Interviewer: The target is the bacterial protein HicA: MNNKHRKALATVFTDPVSGTVEWTAIEKLLIAADAEVVEGNGSRVRFVKDDEVETFHRPHPAKEAKRYQVRAARAFLERIGVRP

The starting minibinder is: QEFKIIEVSKGGFNAKSERSESIIFASEKNAKAFVKFLKKKFPKLPYVLLEQPGYYAVRISLKSKKKLSKKELNKYENDVYSYSEKAREAEDRQ

Here is the predicted structure of the unmutated complex.
Amino acid sequence: MNNKHRKALATVFTDPVSGTVEWTAIEKLLIAADAEVVEGNGSRVRFVKDDEVETFHRPHPAKEAKRYQVRAARAFLERIGVRP
Amino acid sequence: QEFKIIEVSKGGFNAKSERSESIIFASEKNAKAFVKFLKKKFPKLPYVLLEQPGYYAVRISLKSKKKLSKKELNKYENDVYSYSEKAREAEDRQ
């Protein structure tokens, strides 16, 4: 996990929930946390680690993750034991 | 992980040890509305609704999802994710 990943991780755990973090930064962070990426139907993507699964709909055309996606990413990271 | 169980489906499952998918809501009201929808569409699918610091999680057993046919699973993914995405997007407008 590099400095960009650690910055994204800190942002994902910031309150109030960030509305400016880019989806690709979240996706790279989850991969750096050793989640497996599984493509779903349409623009849906699934992240799997341990006994945890989280499904997202990649934002488009916006590049920023929606706040509920940031909240979901935080919850997934907490459940796999990843914190800032 | 600190959490409070708000509601459990009949039969239940151990949310800490059983492989599950989580659908995360900001409000209890929206999480409960989603549970009502889930019970109507998939009455036999085990779930648990949890309150955690900062959010509400509806967890759904992957073991039970894997017992669904391909057709049923596709219906689940289309109906459940569409509903939950719309509800969660509406929360973000608050």

Designer: All structures and binding effects here are computational predictions that only experiments could confirm.

Interviewer: How does E21S+R59K fare?

Designer: Binder E21 touches target V53 and hydrogen-bonds to T55, while binder R59 pairs with target E52 near R79. The candidate ranks lower than the start. No reliable binding arrangement emerges, so the cause is unclear.

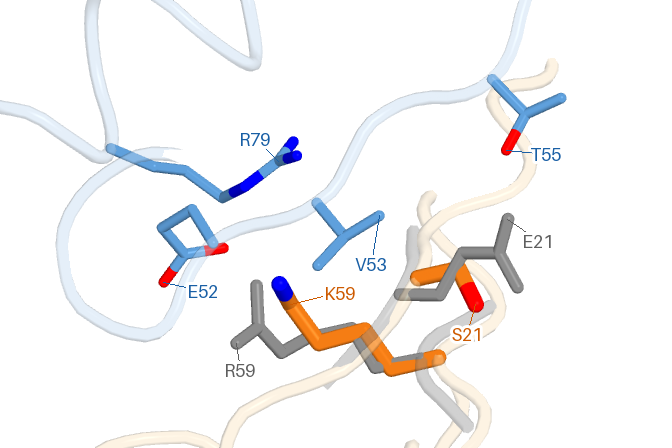
E21S+R59K near target E52, V53, T55 and R79, with old side chains gray, new ones orange and target residues blue. The close-ups each come from a single predicted structure, whose polar contacts are dashed; only those that persist from model to model count as bonds in the text.

Interviewer: What about R59K+R88Q?

Designer: Binder R59 presses against the target's similarly charged R79, and binder R88 rests on target Y68. Predicted affinity increases sharply, making this the current lead. K59 keeps the E52 salt bridge and stays near R79 without pressing on it, while Q88 retains Y68. Less crowding of positive charges may help, though neither change is isolated.

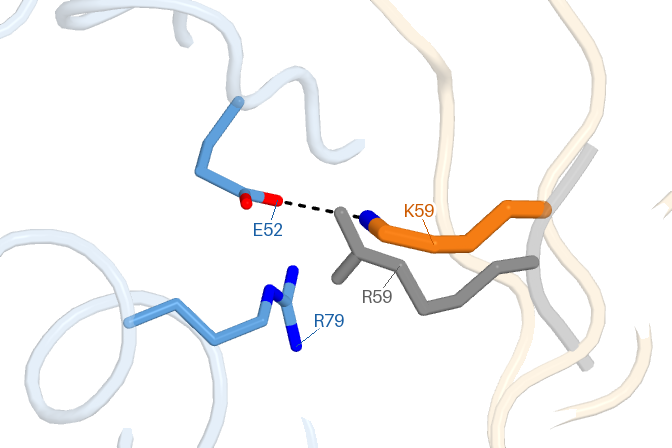
R59K beside target E52 and R79.

Interviewer: And S22A+Y81F?

Designer: Binder S22 pairs backbones with target V53, and binder Y81 lies against target R44 and T55, hydrogen-bonding to the latter. This ranks lower than the current lead. A22 keeps the pairing and F81 adds contact with target H57, but the T55 hydrogen bond disappears. Either missing hydroxyl could matter.

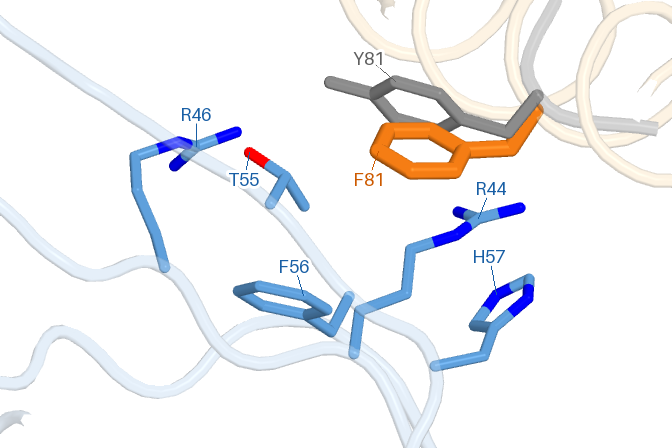
Y81F among target R44, R46, T55, F56 and H57.

Interviewer: What does E18N+S22R do?

Designer: Binder loop residue E18 grazes target D51, and S22 makes that backbone link. Predicted affinity decreases steeply. N18 remains peripheral, while R22 pairs with target E54 but crowds R79. The binder shifts and its R19 loses contacts, perhaps to accommodate the long, positive side chain.

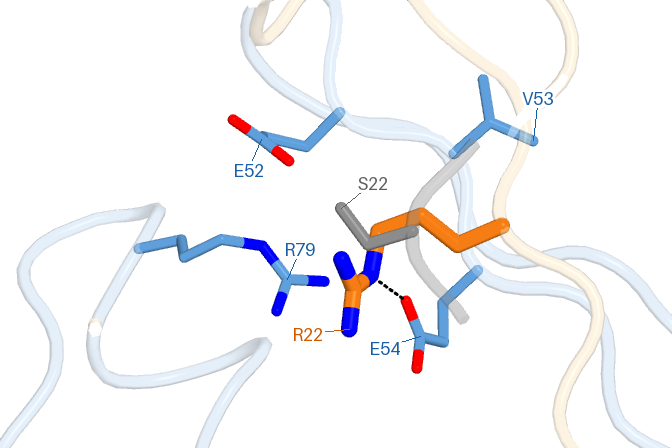
S22R near target E52, V53, E54 and R79.

Interviewer: And S20A alone?

Designer: Binder S20, in the second strand, forms backbone hydrogen bonds with target D51 and V53. The candidate ranks higher and becomes the current lead. A20 keeps those bonds, and binder Y55 gains one to target R79. This position apparently works through its backbone and needs no hydroxyl.

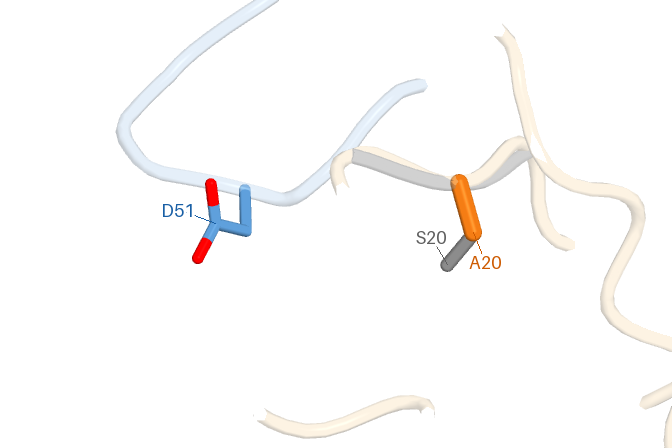
S20A beside target D51.

Interviewer: How about Y55W+Q88D?

Designer: Binder Y55 contacts target A75 and R79, and binder Q88 touches target Y68. The pair is predicted to be strongly deleterious. W55 spreads along the target helix, D88 turns to target H57, and the binder shifts, losing R19 contacts. Added bulk or charge may pull it out of alignment.

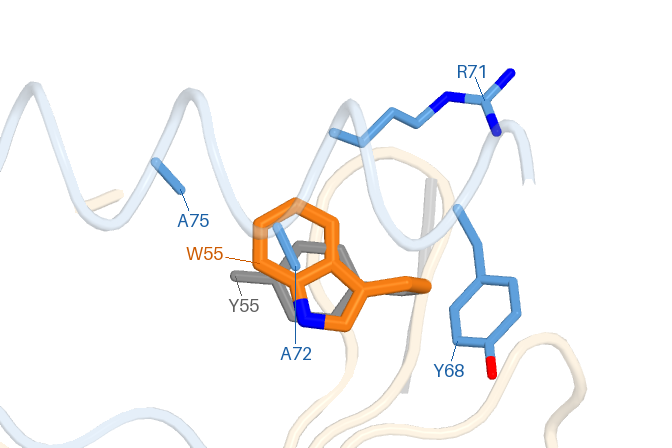
Y55W, superimposed on the earlier binder, near target Y68, R71, A72 and A75.

Interviewer: What happens with K59R+E77R?

Designer: Binder K59 and E77 form salt bridges with target E52 and R46, respectively. This underperforms badly in silico, with no dependable placement. R59 is compatible with the starting interface, so suspicion falls more on placing a positive charge opposite R46.

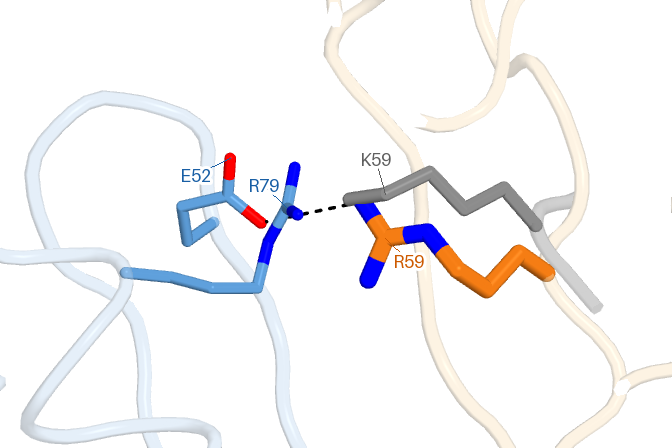
K59R beside target E52 and R79.

Interviewer: And A20F+Q88W?

Designer: Binder A20 pairs with target D51 and V53, while binder Q88 meets target Y68. The candidate ranks far lower. F20 loses the backbone bonds, and W88 settles against target F56 and H57 as the binder moves. The large rings probably fit poorly in the original arrangement.

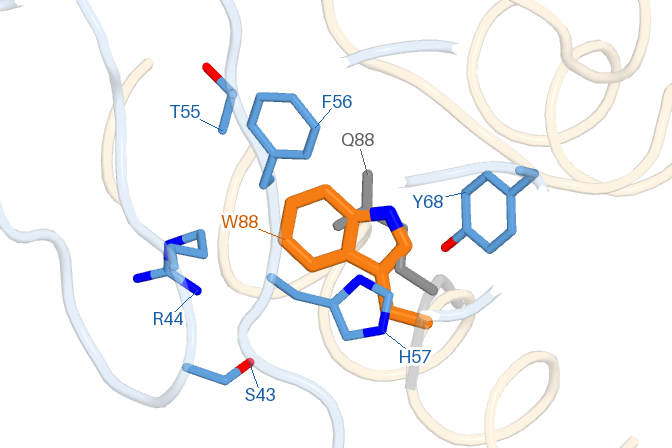
Q88W, superimposed on the earlier binder, near target F56, H57 and Y68.

Interviewer: What about L62F?

Designer: Binder L62, in the second helix, touches target V53. The change is predicted to be neutral and is not kept. F62 retains V53 and reaches target R46, while binder Y55 loses its bond to target R79. Gains and losses may cancel.

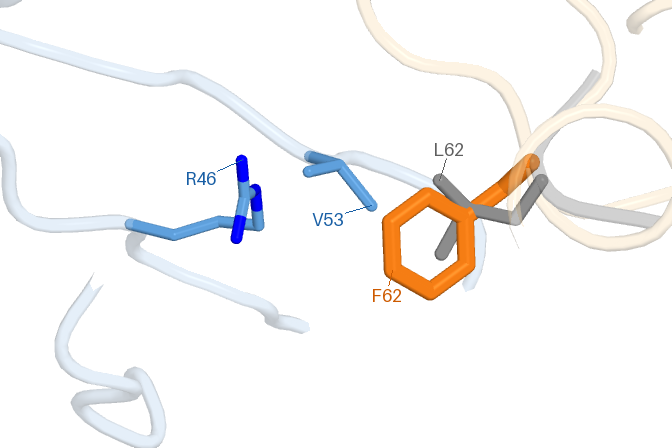
L62F beside target R46 and V53.

Interviewer: How does K59L+E85R compare?

Designer: Binder K59 pairs with target E52, and binder E85 pairs with target R44 and hydrogen-bonds to H57. Predicted affinity decreases greatly, and the binding geometry becomes uncertain. Neither replacement can preserve its salt bridge, and R85 may repel R44.

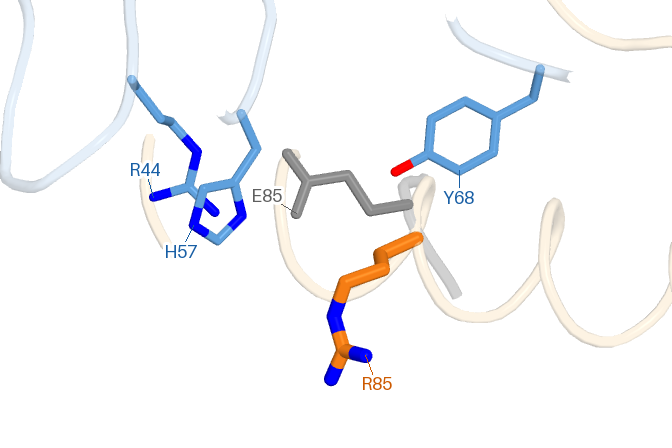
E85R, overlaid on the earlier complex, near target R44, H57 and Y68.

Interviewer: And S22T+Y55W?

Designer: Binder S22 bonds to target V53, and binder Y55 meets target A75 and R79. This ranks much lower. T22 keeps its backbone bond and touches R79, but W55 makes no lasting contact and binder A20 loses its pairing. Extra bulk at either site may disturb the strand.

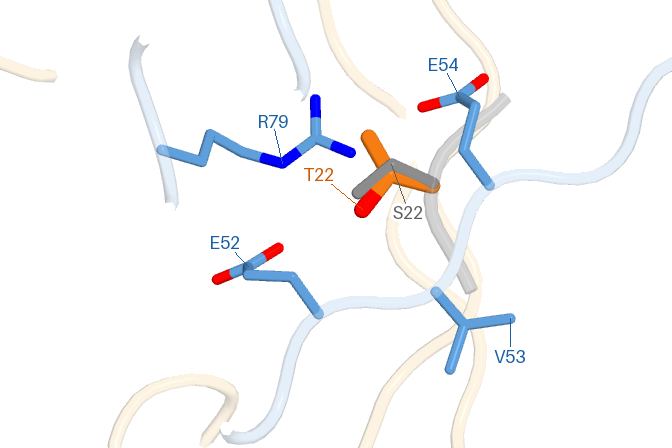
S22T near target E52, V53, E54 and R79.

Interviewer: What comes of K65E+E89K?

Designer: Binder K65 sits near the target's positive R46, while binder E89 pairs with target K66 and touches Y68. The candidate underperforms heavily in silico. E65 only brushes R46, K89 disengages, and the binder shifts. The swap seems to sacrifice one attraction without securing another at position 65.

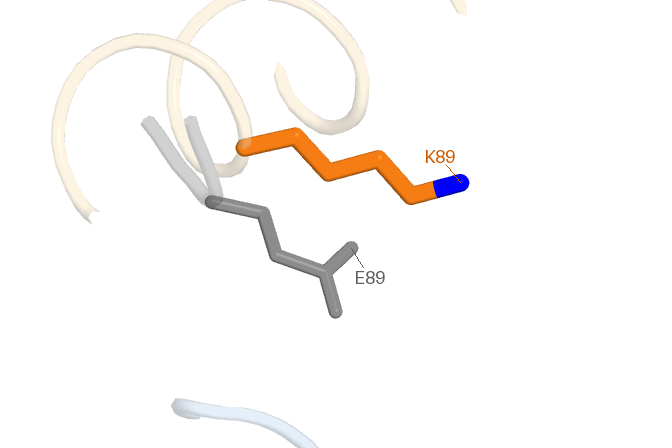
E89K, superimposed on the earlier binder, with no target residue close enough to draw.

Interviewer: How about S22A+Y81I?

Designer: Binder S22 pairs with target V53. Binder Y81 now touches target R44 and T55 and hydrogen-bonds to R46 and T55. Predicted affinity decreases markedly. A22 keeps its pairing, but I81 holds only R44. Since phenylalanine with the same S22A costs less, albeit against an earlier lead, the aromatic ring probably matters.

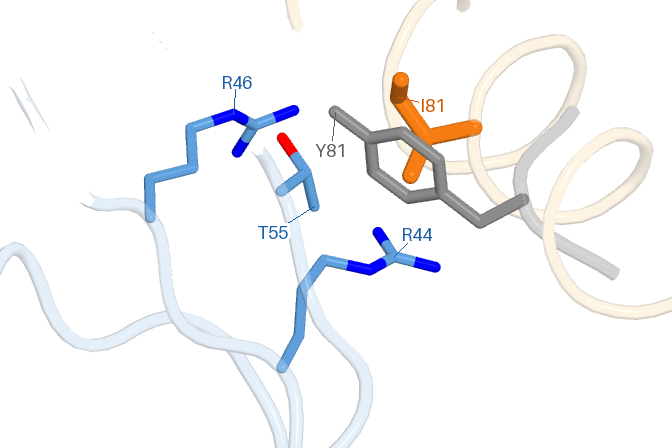
Y81I near target R44, R46 and T55.

Interviewer: And A26L+P46L?

Designer: Both are binder loop residues without consistent target contact. This outperforms the current lead in silico and replaces it. L26 leans against target R71, plausibly using the arginine's hydrocarbon stretch. Binder L46 stays off the interface, although an effect on the fold is possible.

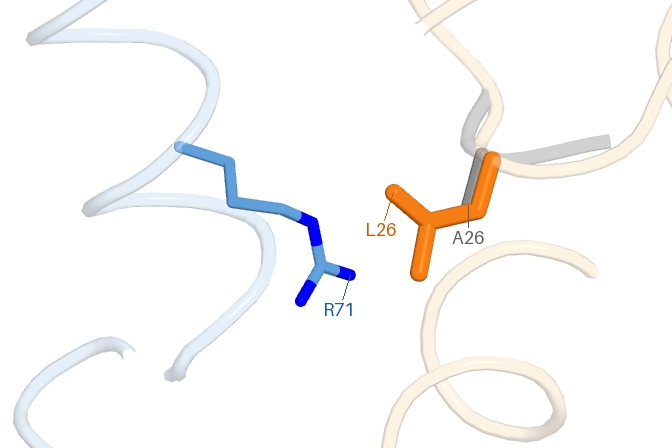
A26L beside target R71.

Interviewer: What does R19E do?

Designer: Binder R19 lies across target V48, D51 and V53 and hydrogen-bonds to the D50 backbone. The change is predicted to be severely deleterious. The binder docks differently, with E19 pairing with target R44 and R46. Arginine likely anchors the binder at an acidic target loop that repels glutamate.

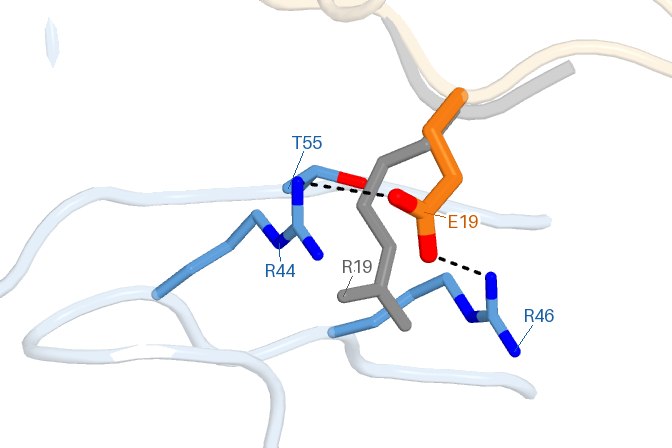
R19E, superimposed on the earlier binder, near target R44, R46 and T55.

Interviewer: And A20L+L26E?

Designer: Binder A20 bonds to target D51 and V53, and binder L26 touches target R71. The candidate ranks far lower. In a shifted complex, L20 merely grazes V53 and E26 meets target Y68. As with phenylalanine, bulk at position 20 may break the pairing, though neither appears alone.

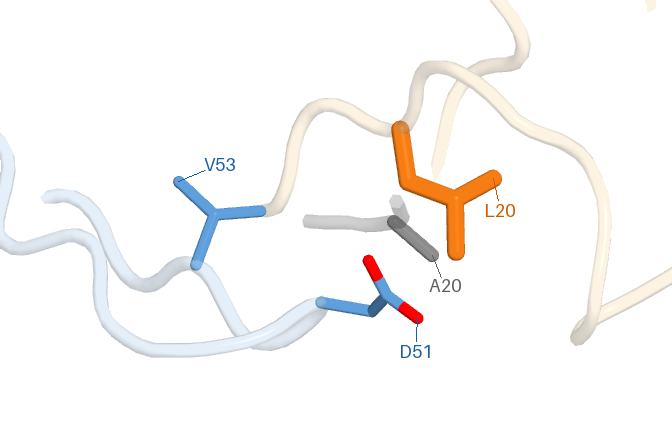
A20L beside target D51 and V53.

Interviewer: What about L26K+N78D?

Designer: Binder L26 rests on target R71, while binder N78, in the third helix, has no stable target partner. Predicted affinity decreases substantially. D78 gains a salt bridge to target R44, but K26 puts positive charge against R71, and the binder shifts, losing R19 contacts. Repulsion may contribute.

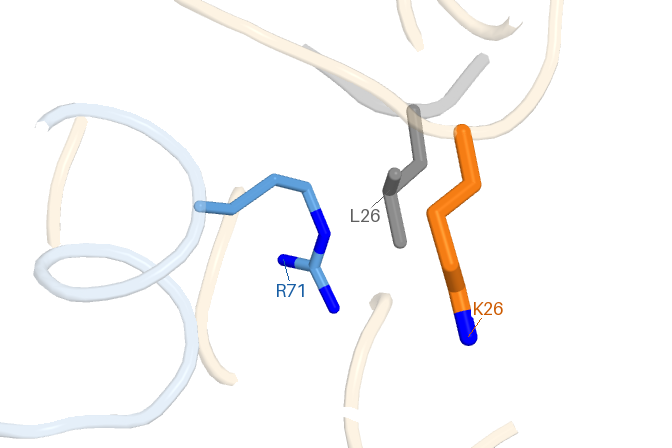
L26K beside target R71.

Interviewer: Which design ranks highest overall?

Designer: The one carrying S20A+A26L+P46L+R59K+R88Q, which ranks far higher than the start and has a confidently predicted interface: QEFKIIEVSKGGFNAKSERAESIIFLSEKNAKAFVKFLKKKFPKLLYVLLEQPGYYAVKISLKSKKKLSKKELNKYENDVYSYSEKAQEAEDRQ

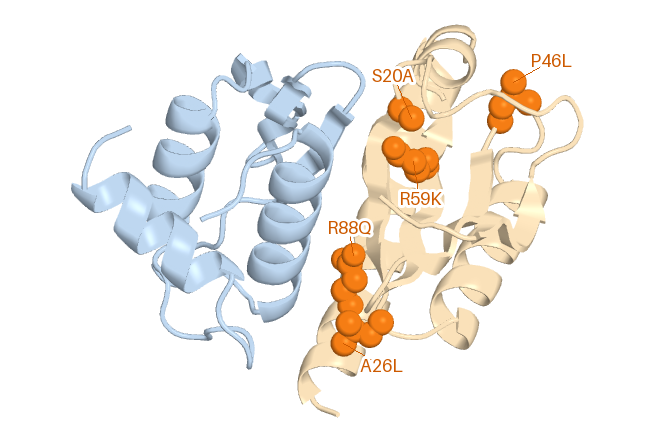
The final complex, with the target pale blue, the binder pale orange and side chains differing from the start as orange spheres.

Interviewer: What does HicA want from a binder?

Designer: The predictions favor a binder strand that pairs backbones with target D51 and V53, with small side chains at positions 20 and 22 and arginine at 19 beside the acidic loop. Against the target helix, they favor the nonpolar surfaces of binder I24, L26 and Y55. Binder K59 supplies a positive partner for target E52.

Along the binder's third helix, they favor glutamates at 77 and 85 facing target R46 and R44, with tyrosine at 81 between them. Binder Q88 and E89 rest on target Y68, and binder D92 pairs with target R71.

They disfavor reversing those charges, enlarging binder positions 20, 22 or 55, and placing a charge at 26, although much of that evidence comes from paired changes. New salt bridges do not appear to compensate when the binder slips out of alignment and loses its R19 contacts.